Substitutions in a minibinder against a flavin reductase family protein

The target was a flavin reductase family protein from Actinomycetota, or possibly one domain of it. Its site was assembled from helices, strands and the loops between them.

Target sequence: MTLRAEQGSVMGGYRTFDPHSHDAYRHVLGRVPTSVAIVTSMHADEPVGVSVGSFSSVSMDPPLVGFFIAKSSTTWPFIEPTGGFCVSVLSSAQQGLSRLFATRGADKFAGCTWRASEAGRPIIDGSVAWMECAIESISPAGDHQLVLGRVESMGAVDDADPLTFLGGRYGRIGALADHSPSESWD

Starting binder, 65 residues: MTERERYVAQLLDYLRENRDNPESERYREVADALDRMMYEYGPGPFSDNSFDGVPVEELKALLER

Backbone model:
Amino acid sequence: MTLRAEQGSVMGGYRTFDPHSHDAYRHVLGRVPTSVAIVTSMHADEPVGVSVGSFSSVSMDPPLVGFFIAKSSTTWPFIEPTGGFCVSVLSSAQQGLSRLFATRGADKFAGCTWRASEAGRPIIDGSVAWMECAIESISPAGDHQLVLGRVESMGAVDDADPLTFLGGRYGRIGALADHSPSESWD
Amino acid sequence: MTERERYVAQLLDYLRENRDNPESERYREVADALDRMMYEYGPGPFSDNSFDGVPVEELKALLER
């Protein structure tokens, strides 16, 4: 992080930042935890895949999910023409796979275990959930594209512990709330 | 394969080969540095993860440390 990225104002106990500074943008958005998902397909009989931190549910009727992919992605151009993809949500034990799928090159899949979905796309073994999708739409989103997928089939494991990413660090969800004796609404 | 790709591959090979001792100082150093690099140099905080923006000299220095 560079020191020049800052705007030093204070508003109600908050430091403020210039949204046009990339360092400031990462700093502020680094407060938001994300899941980690691997988006896969089969291009010309070869598996392809990329990790994303922007995976989200979108709609229940129709069943849609979505993610943002950088226009600079070197993998998405091989997924898009296939018309579909599978999403595998990684478990807390799989930060190594997240790093692997951040690399360029074909050898990503030699370093992981996967099984084929009904449509033949890789489902990453050990993931907590997977969704097989047809591409519903692709829309501009600044230096990214918003990809919507229509869910055609999906699966999950019970008692899964998903991987998180927060401010440049992998982690896991800590204790989930049980019936606490008191809650604060302040 | 580019020089960046070779250094990243070597660092990931190190983590894979030493996965049974993840608490060692070196393992944590390599893992933490790679994670920081993806975050700081990637296309955005929620975007696809990528090492493509990482300066080759930072990767080389980590490997040779």

The binder began with two helices and the following loop against the target, its first helix touching target Arg99 and Arg104 and its second reaching target Arg26 and Tyr170. All structures and outcomes here were computed predictions rather than measurements. Each trial modified the best design so far, called the reference, and was compared with it.

In the first trial, L12K+Y39L was predicted to make binding much worse. Binder Leu12 had rested against target Arg99, while binder Tyr39 had hydrogen-bonded to target Arg26 and Gly30 and covered Phe165, Gly167 and Gly168. The variant could not be placed reliably, so charge repulsion from the lysine and loss of the aromatic ring remained only possible causes.

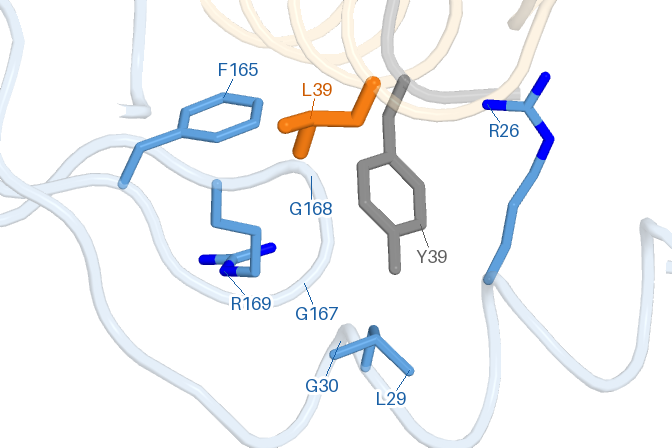
Y39L near target Arg26 and Phe165, with the variant laid onto the earlier pose, the old side chain gray, the new one orange and target residues blue. Here and below, any dashes link polar atoms that lie close in one sampled model; the text counts only contacts that most of the models share.

With L15V+E40Y, the modelled hold on the target loosened. In the binder's first helix, the shorter Val15 scarcely reached target Arg99. In the second, Tyr40 lacked the backbone hydrogen bond that Glu40 had made to target Arg26. Either loss could have contributed.

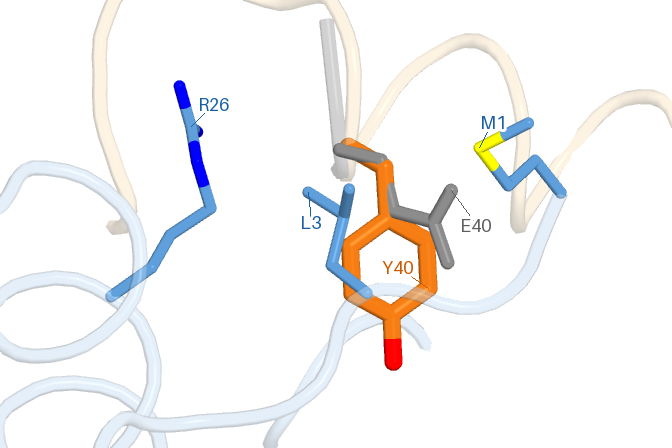
E40Y beside target Met1, Leu3 and Arg26.

According to the model, Y39F+F46L probably enhanced recognition of the target, and it became the reference. Binder Phe39 gave up tyrosine's side-chain hydrogen bonds but kept the ring packing, now including target Gly30. In the binder's loop, Leu46 still met target Leu29, Val32 and Thr34. Nonpolar contact apparently sufficed at both positions, although neither substitution was tested alone.

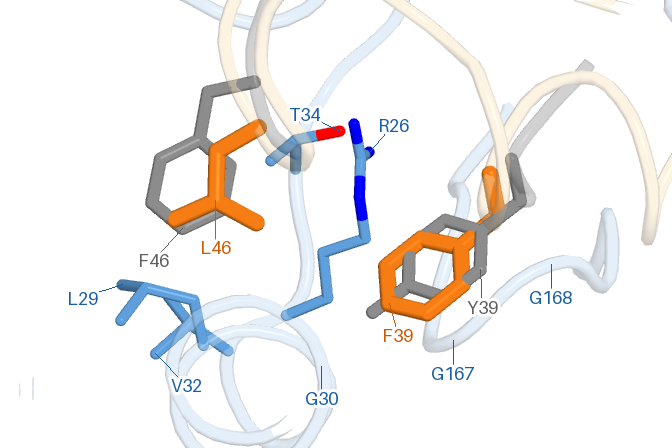
Y39F+F46L among target Arg26, Leu29, Gly30, Val32 and Thr34.

R36Q+G44F appeared beneficial to predicted binding and was carried forward. Binder Arg36 had only grazed target Gly168, whereas Gln36 hydrogen-bonded to the backbone of target Gly167 and Gly168. Binder Phe44 laid a ring against target Tyr25, Arg26 and Leu29, where glycine had offered almost nothing. Both additions plausibly helped, and the pose also shifted.

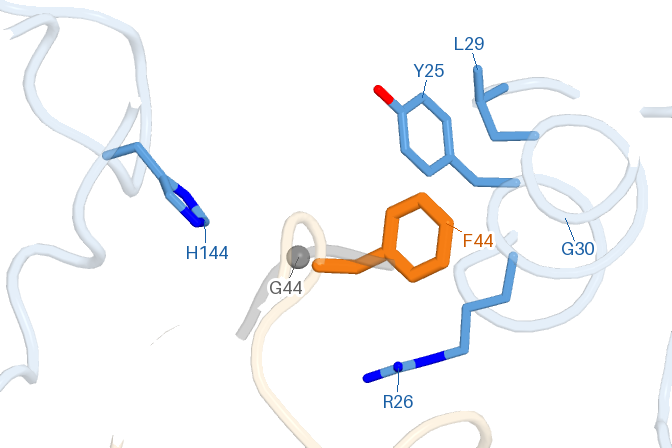
G44F beside target Tyr25, Arg26 and Leu29.

Judged against this reference, Q36R+D48Y greatly diminished computed binding. Restoring binder Arg36 removed the glutamine's hydrogen bonds. Binder Asp48 had bonded to target Ser73, Thr74 and Thr75, whose hydroxyl and backbone amide groups suit a small carboxylate. Tyr48 instead lay against target Val36, Val52 and Gly53, which apparently did not compensate for the two lost polar attachments.

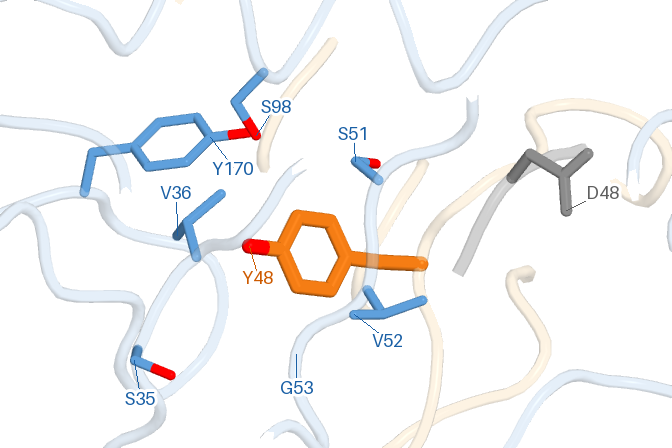
D48Y near target Val36, Val52 and Gly53, with the old binder laid onto the new pose.

The G42S+F51V variant fell far short of the reference in predicted binding. In the binder's loop, the Gly42 backbone had bonded to target Arg26, and Phe51 had leaned on target Thr103. No dependable pose emerged. Serine may have restricted the backbone, or valine may have offered too little surface.

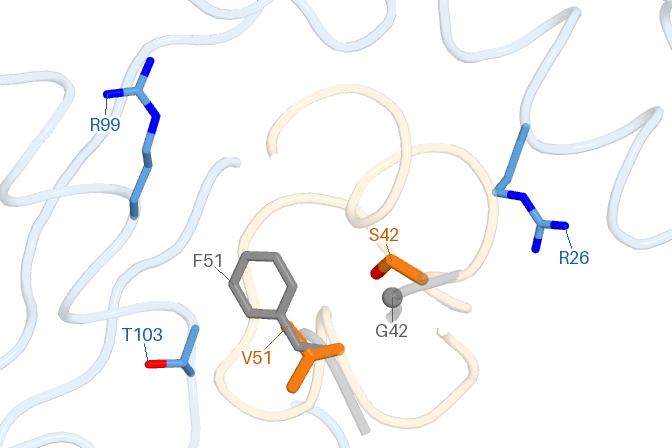
G42S+F51V with target Arg26, Arg99 and Thr103.

Given V8N+S47Y, the binder was expected to bind much less well. Binder position 8 only brushed target Thr103 with either residue. Binder Ser47, however, had bonded to the backbone of target Ala70, while Tyr47 lost that bond and made little contact elsewhere. Neighboring binder Pro45 also left target His144, suggesting that the bulky ring disturbed the loop.

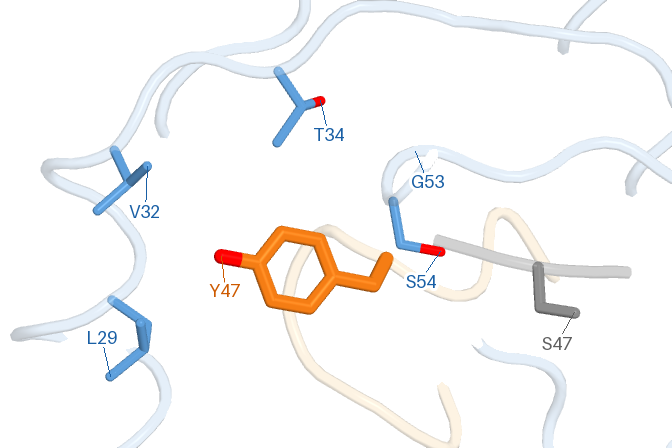
S47Y near target Thr34 and Gly53, with the old binder laid onto the new pose.

With P45R+F51L, the predicted grip weakened sharply. Binder Pro45 had contacted target Ser54 and His144. Arg45 kept Ser54 but exchanged His144 for a backbone bond to target Gly53, and binder Ser47 lost its bond to target Ala70. Since binder Leu51 still touched target Thr103, loss of proline's rigidity was the more suggestive explanation.

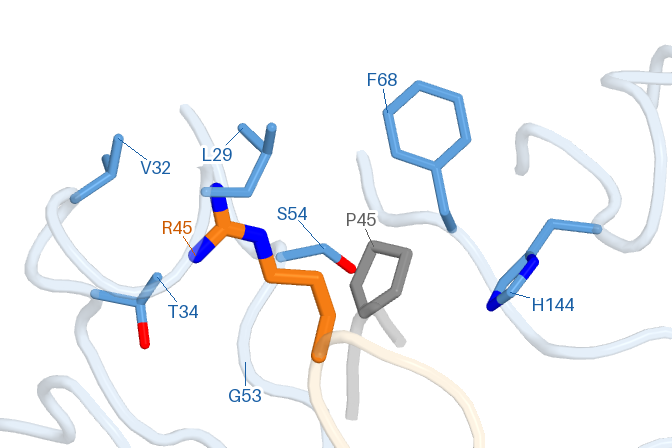
P45R near target Gly53, Ser54 and His144.

In the model, P43R+P45L probably impaired recognition severely. Binder Arg43 traded packing on target Ala70 for a salt bridge with target Asp143, while binder Leu45 retained only faint contact with target Gly53 and His144. Removing two prolines may have cost more in loop organization than the charge pair returned.

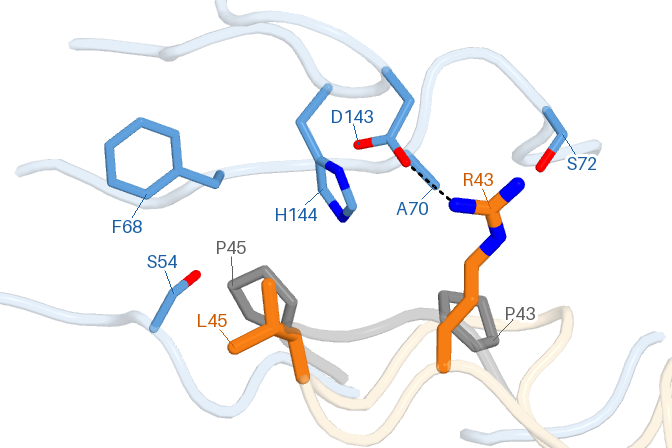
P43R+P45L near target Ser54, Ala70, Asp143 and His144.

D48P+D52S appeared highly detrimental to computed binding. The pose shifted, and binder Pro48 lay against target Val36, Phe165 and Tyr170, without the aspartate's hydrogen bonds. Binder Ser52 formed no lasting contact in place of Asp52's salt bridge to target Arg104. Both carboxylates had had well-matched partners, so either loss could have mattered.

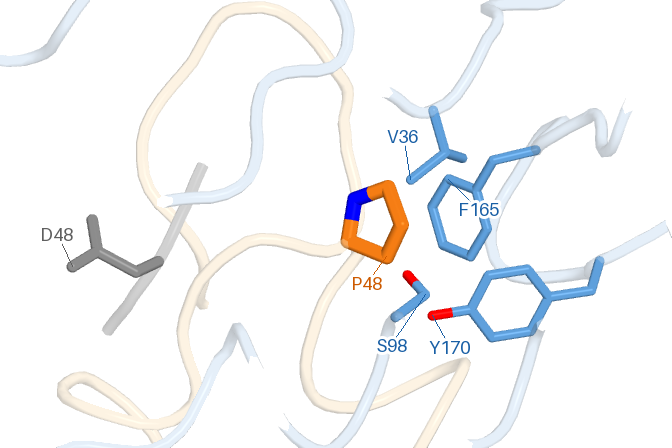
D48P near target Val36, Phe165 and Tyr170, with the old binder laid onto the new pose.

Relative to the reference, S47G+S50A improved predicted binding, and both substitutions were retained. Binder Gly47 surrendered the serine's bond to target Ala70, while binder Ala50 preserved a backbone bond to target Ala102. Binder Leu46 gained contact with target Val36, but other contacts disappeared. The contacts did not readily explain the gain, though glycine may have let the loop settle more comfortably.

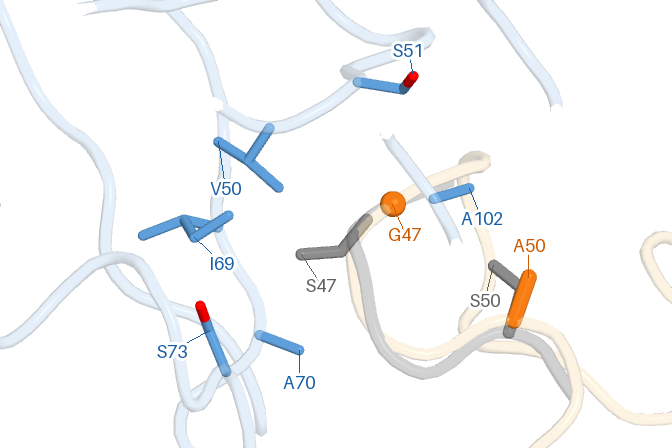
S47G+S50A near target Ser51, Ala70 and Ala102.

The F39Y+D48P variant greatly underperformed the new reference in modelled binding. Binder Tyr39 kept most of the ring's contacts and added a bond to the backbone of target Arg26. Binder Pro48 stayed near target Val50 and Ser73 but lost the hydrogen bonds to target Ser73, Thr74 and Thr75. That loss, common to every replacement of Asp48, seemed the likelier cause.

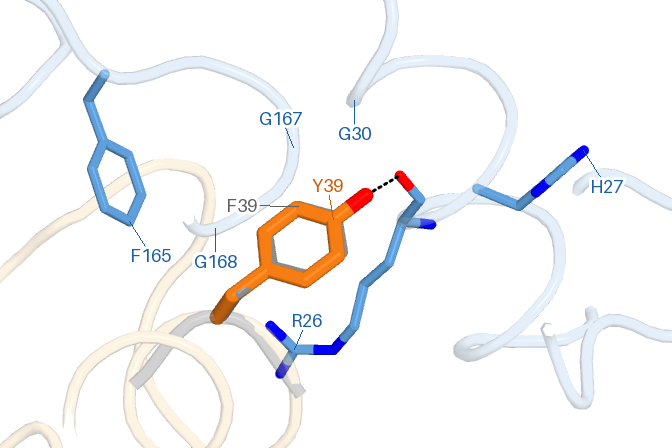
F39Y beside target Arg26, Gly30 and Phe165.

Carrying L46I+N49L, the binder was predicted to bind far worse. Binder Ile46 still packed against target Val36 but lacked leucine's backbone bond to target Gly53. Binder Leu49 kept a backbone bond to target Ala102 but could not reproduce asparagine's hydrogen bond to target Thr74. Similar size evidently did not guarantee equivalent interactions, although the two effects could not be separated.

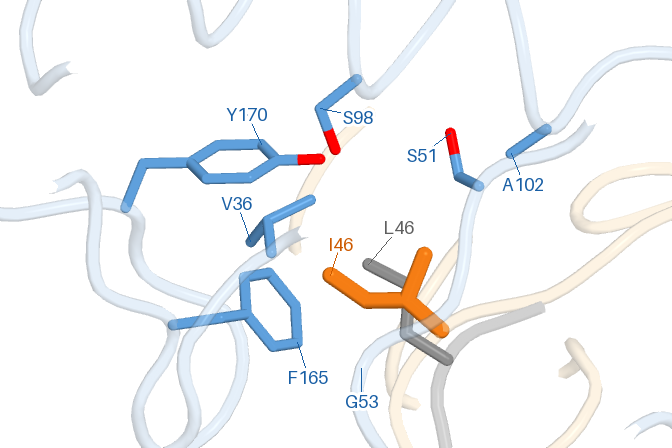
L46I near target Val36, Ser51, Gly53 and Phe165.

With D35Y+N49H, the computed hold loosened drastically. Binder Asp35 had formed a salt bridge with target Arg99, and binder Asn49 had contacted target Thr74, Ala102 and Arg104. The variant's placement was too uncertain to assign contacts. Tyrosine necessarily removed the charge pair, and histidine may have fitted poorly.

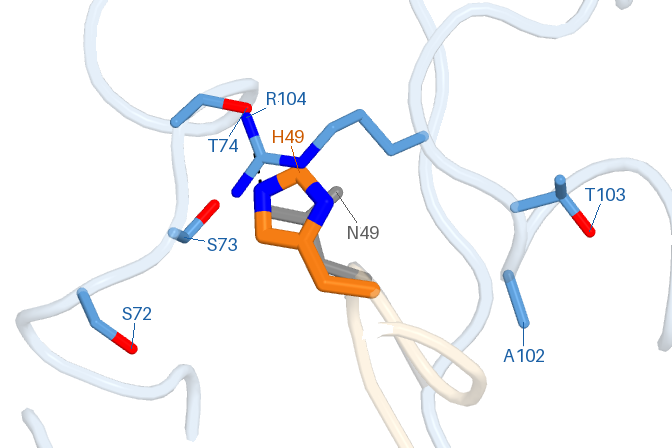
N49H near target Thr74, Ala102 and Arg104.

By the model's account, F39Q+P45Q probably did serious harm to recognition. Binder Gln39 bonded to the backbone of target Gly168 but lost the ring's packing on target Arg26, Gly30, Phe165 and Gly167, and binder Gln36 lost its hydrogen bonds. Binder Gln45 kept contact with target Ser54 and gained a backbone bond to target Gly53. The new polar bonds seemingly could not replace aromatic surface and proline's constraint.

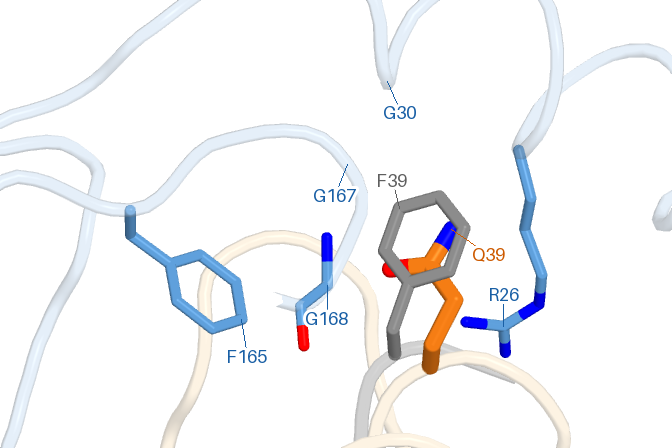
F39Q beside target Arg26, Gly30, Phe165, Gly167 and Gly168.

The best design therefore combined R36Q+Y39F+G44F+F46L+S47G+S50A. It had a confidently modelled interface and far better predicted binding than the starting binder.

Final sequence: MTERERYVAQLLDYLRENRDNPESERYREVADALDQMMFEYGPFPLGDNAFDGVPVEELKALLER

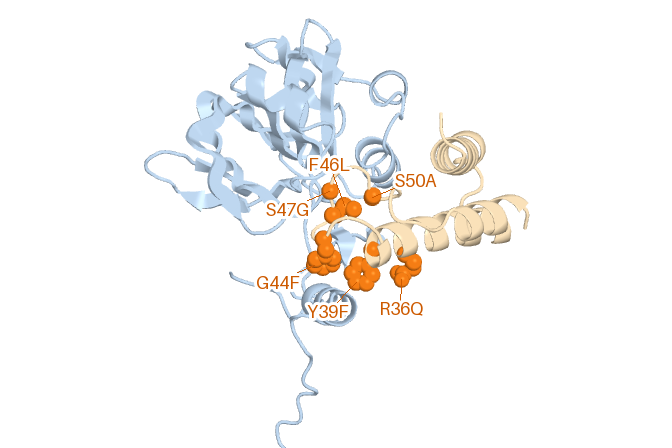
The final complex, with the target pale blue, the binder pale orange and side chains differing from the start as orange spheres.

Because substitutions came in pairs, individual preferences remained inferences. The predictions favored aromatic rings at binder positions 39 and 44, together covering target Tyr25, Arg26, Leu29, Gly30 and Phe165, with Gln36 bonding to the backbone of target Gly167 and Gly168. In the binder's loop, they favored Pro45, Leu46 against target Val36, and small residues at 47 and 50. Binder Asp48 and Asn49 supplied compact polar groups for the target's Ser73 to Thr75 loop, while binder Asp35 and Asp52 paired with target Arg99 and Arg104. The predictions argued against removing these polar partners, replacing the loop's prolines, introducing bulk at binder position 47, or giving up the ring at binder position 39.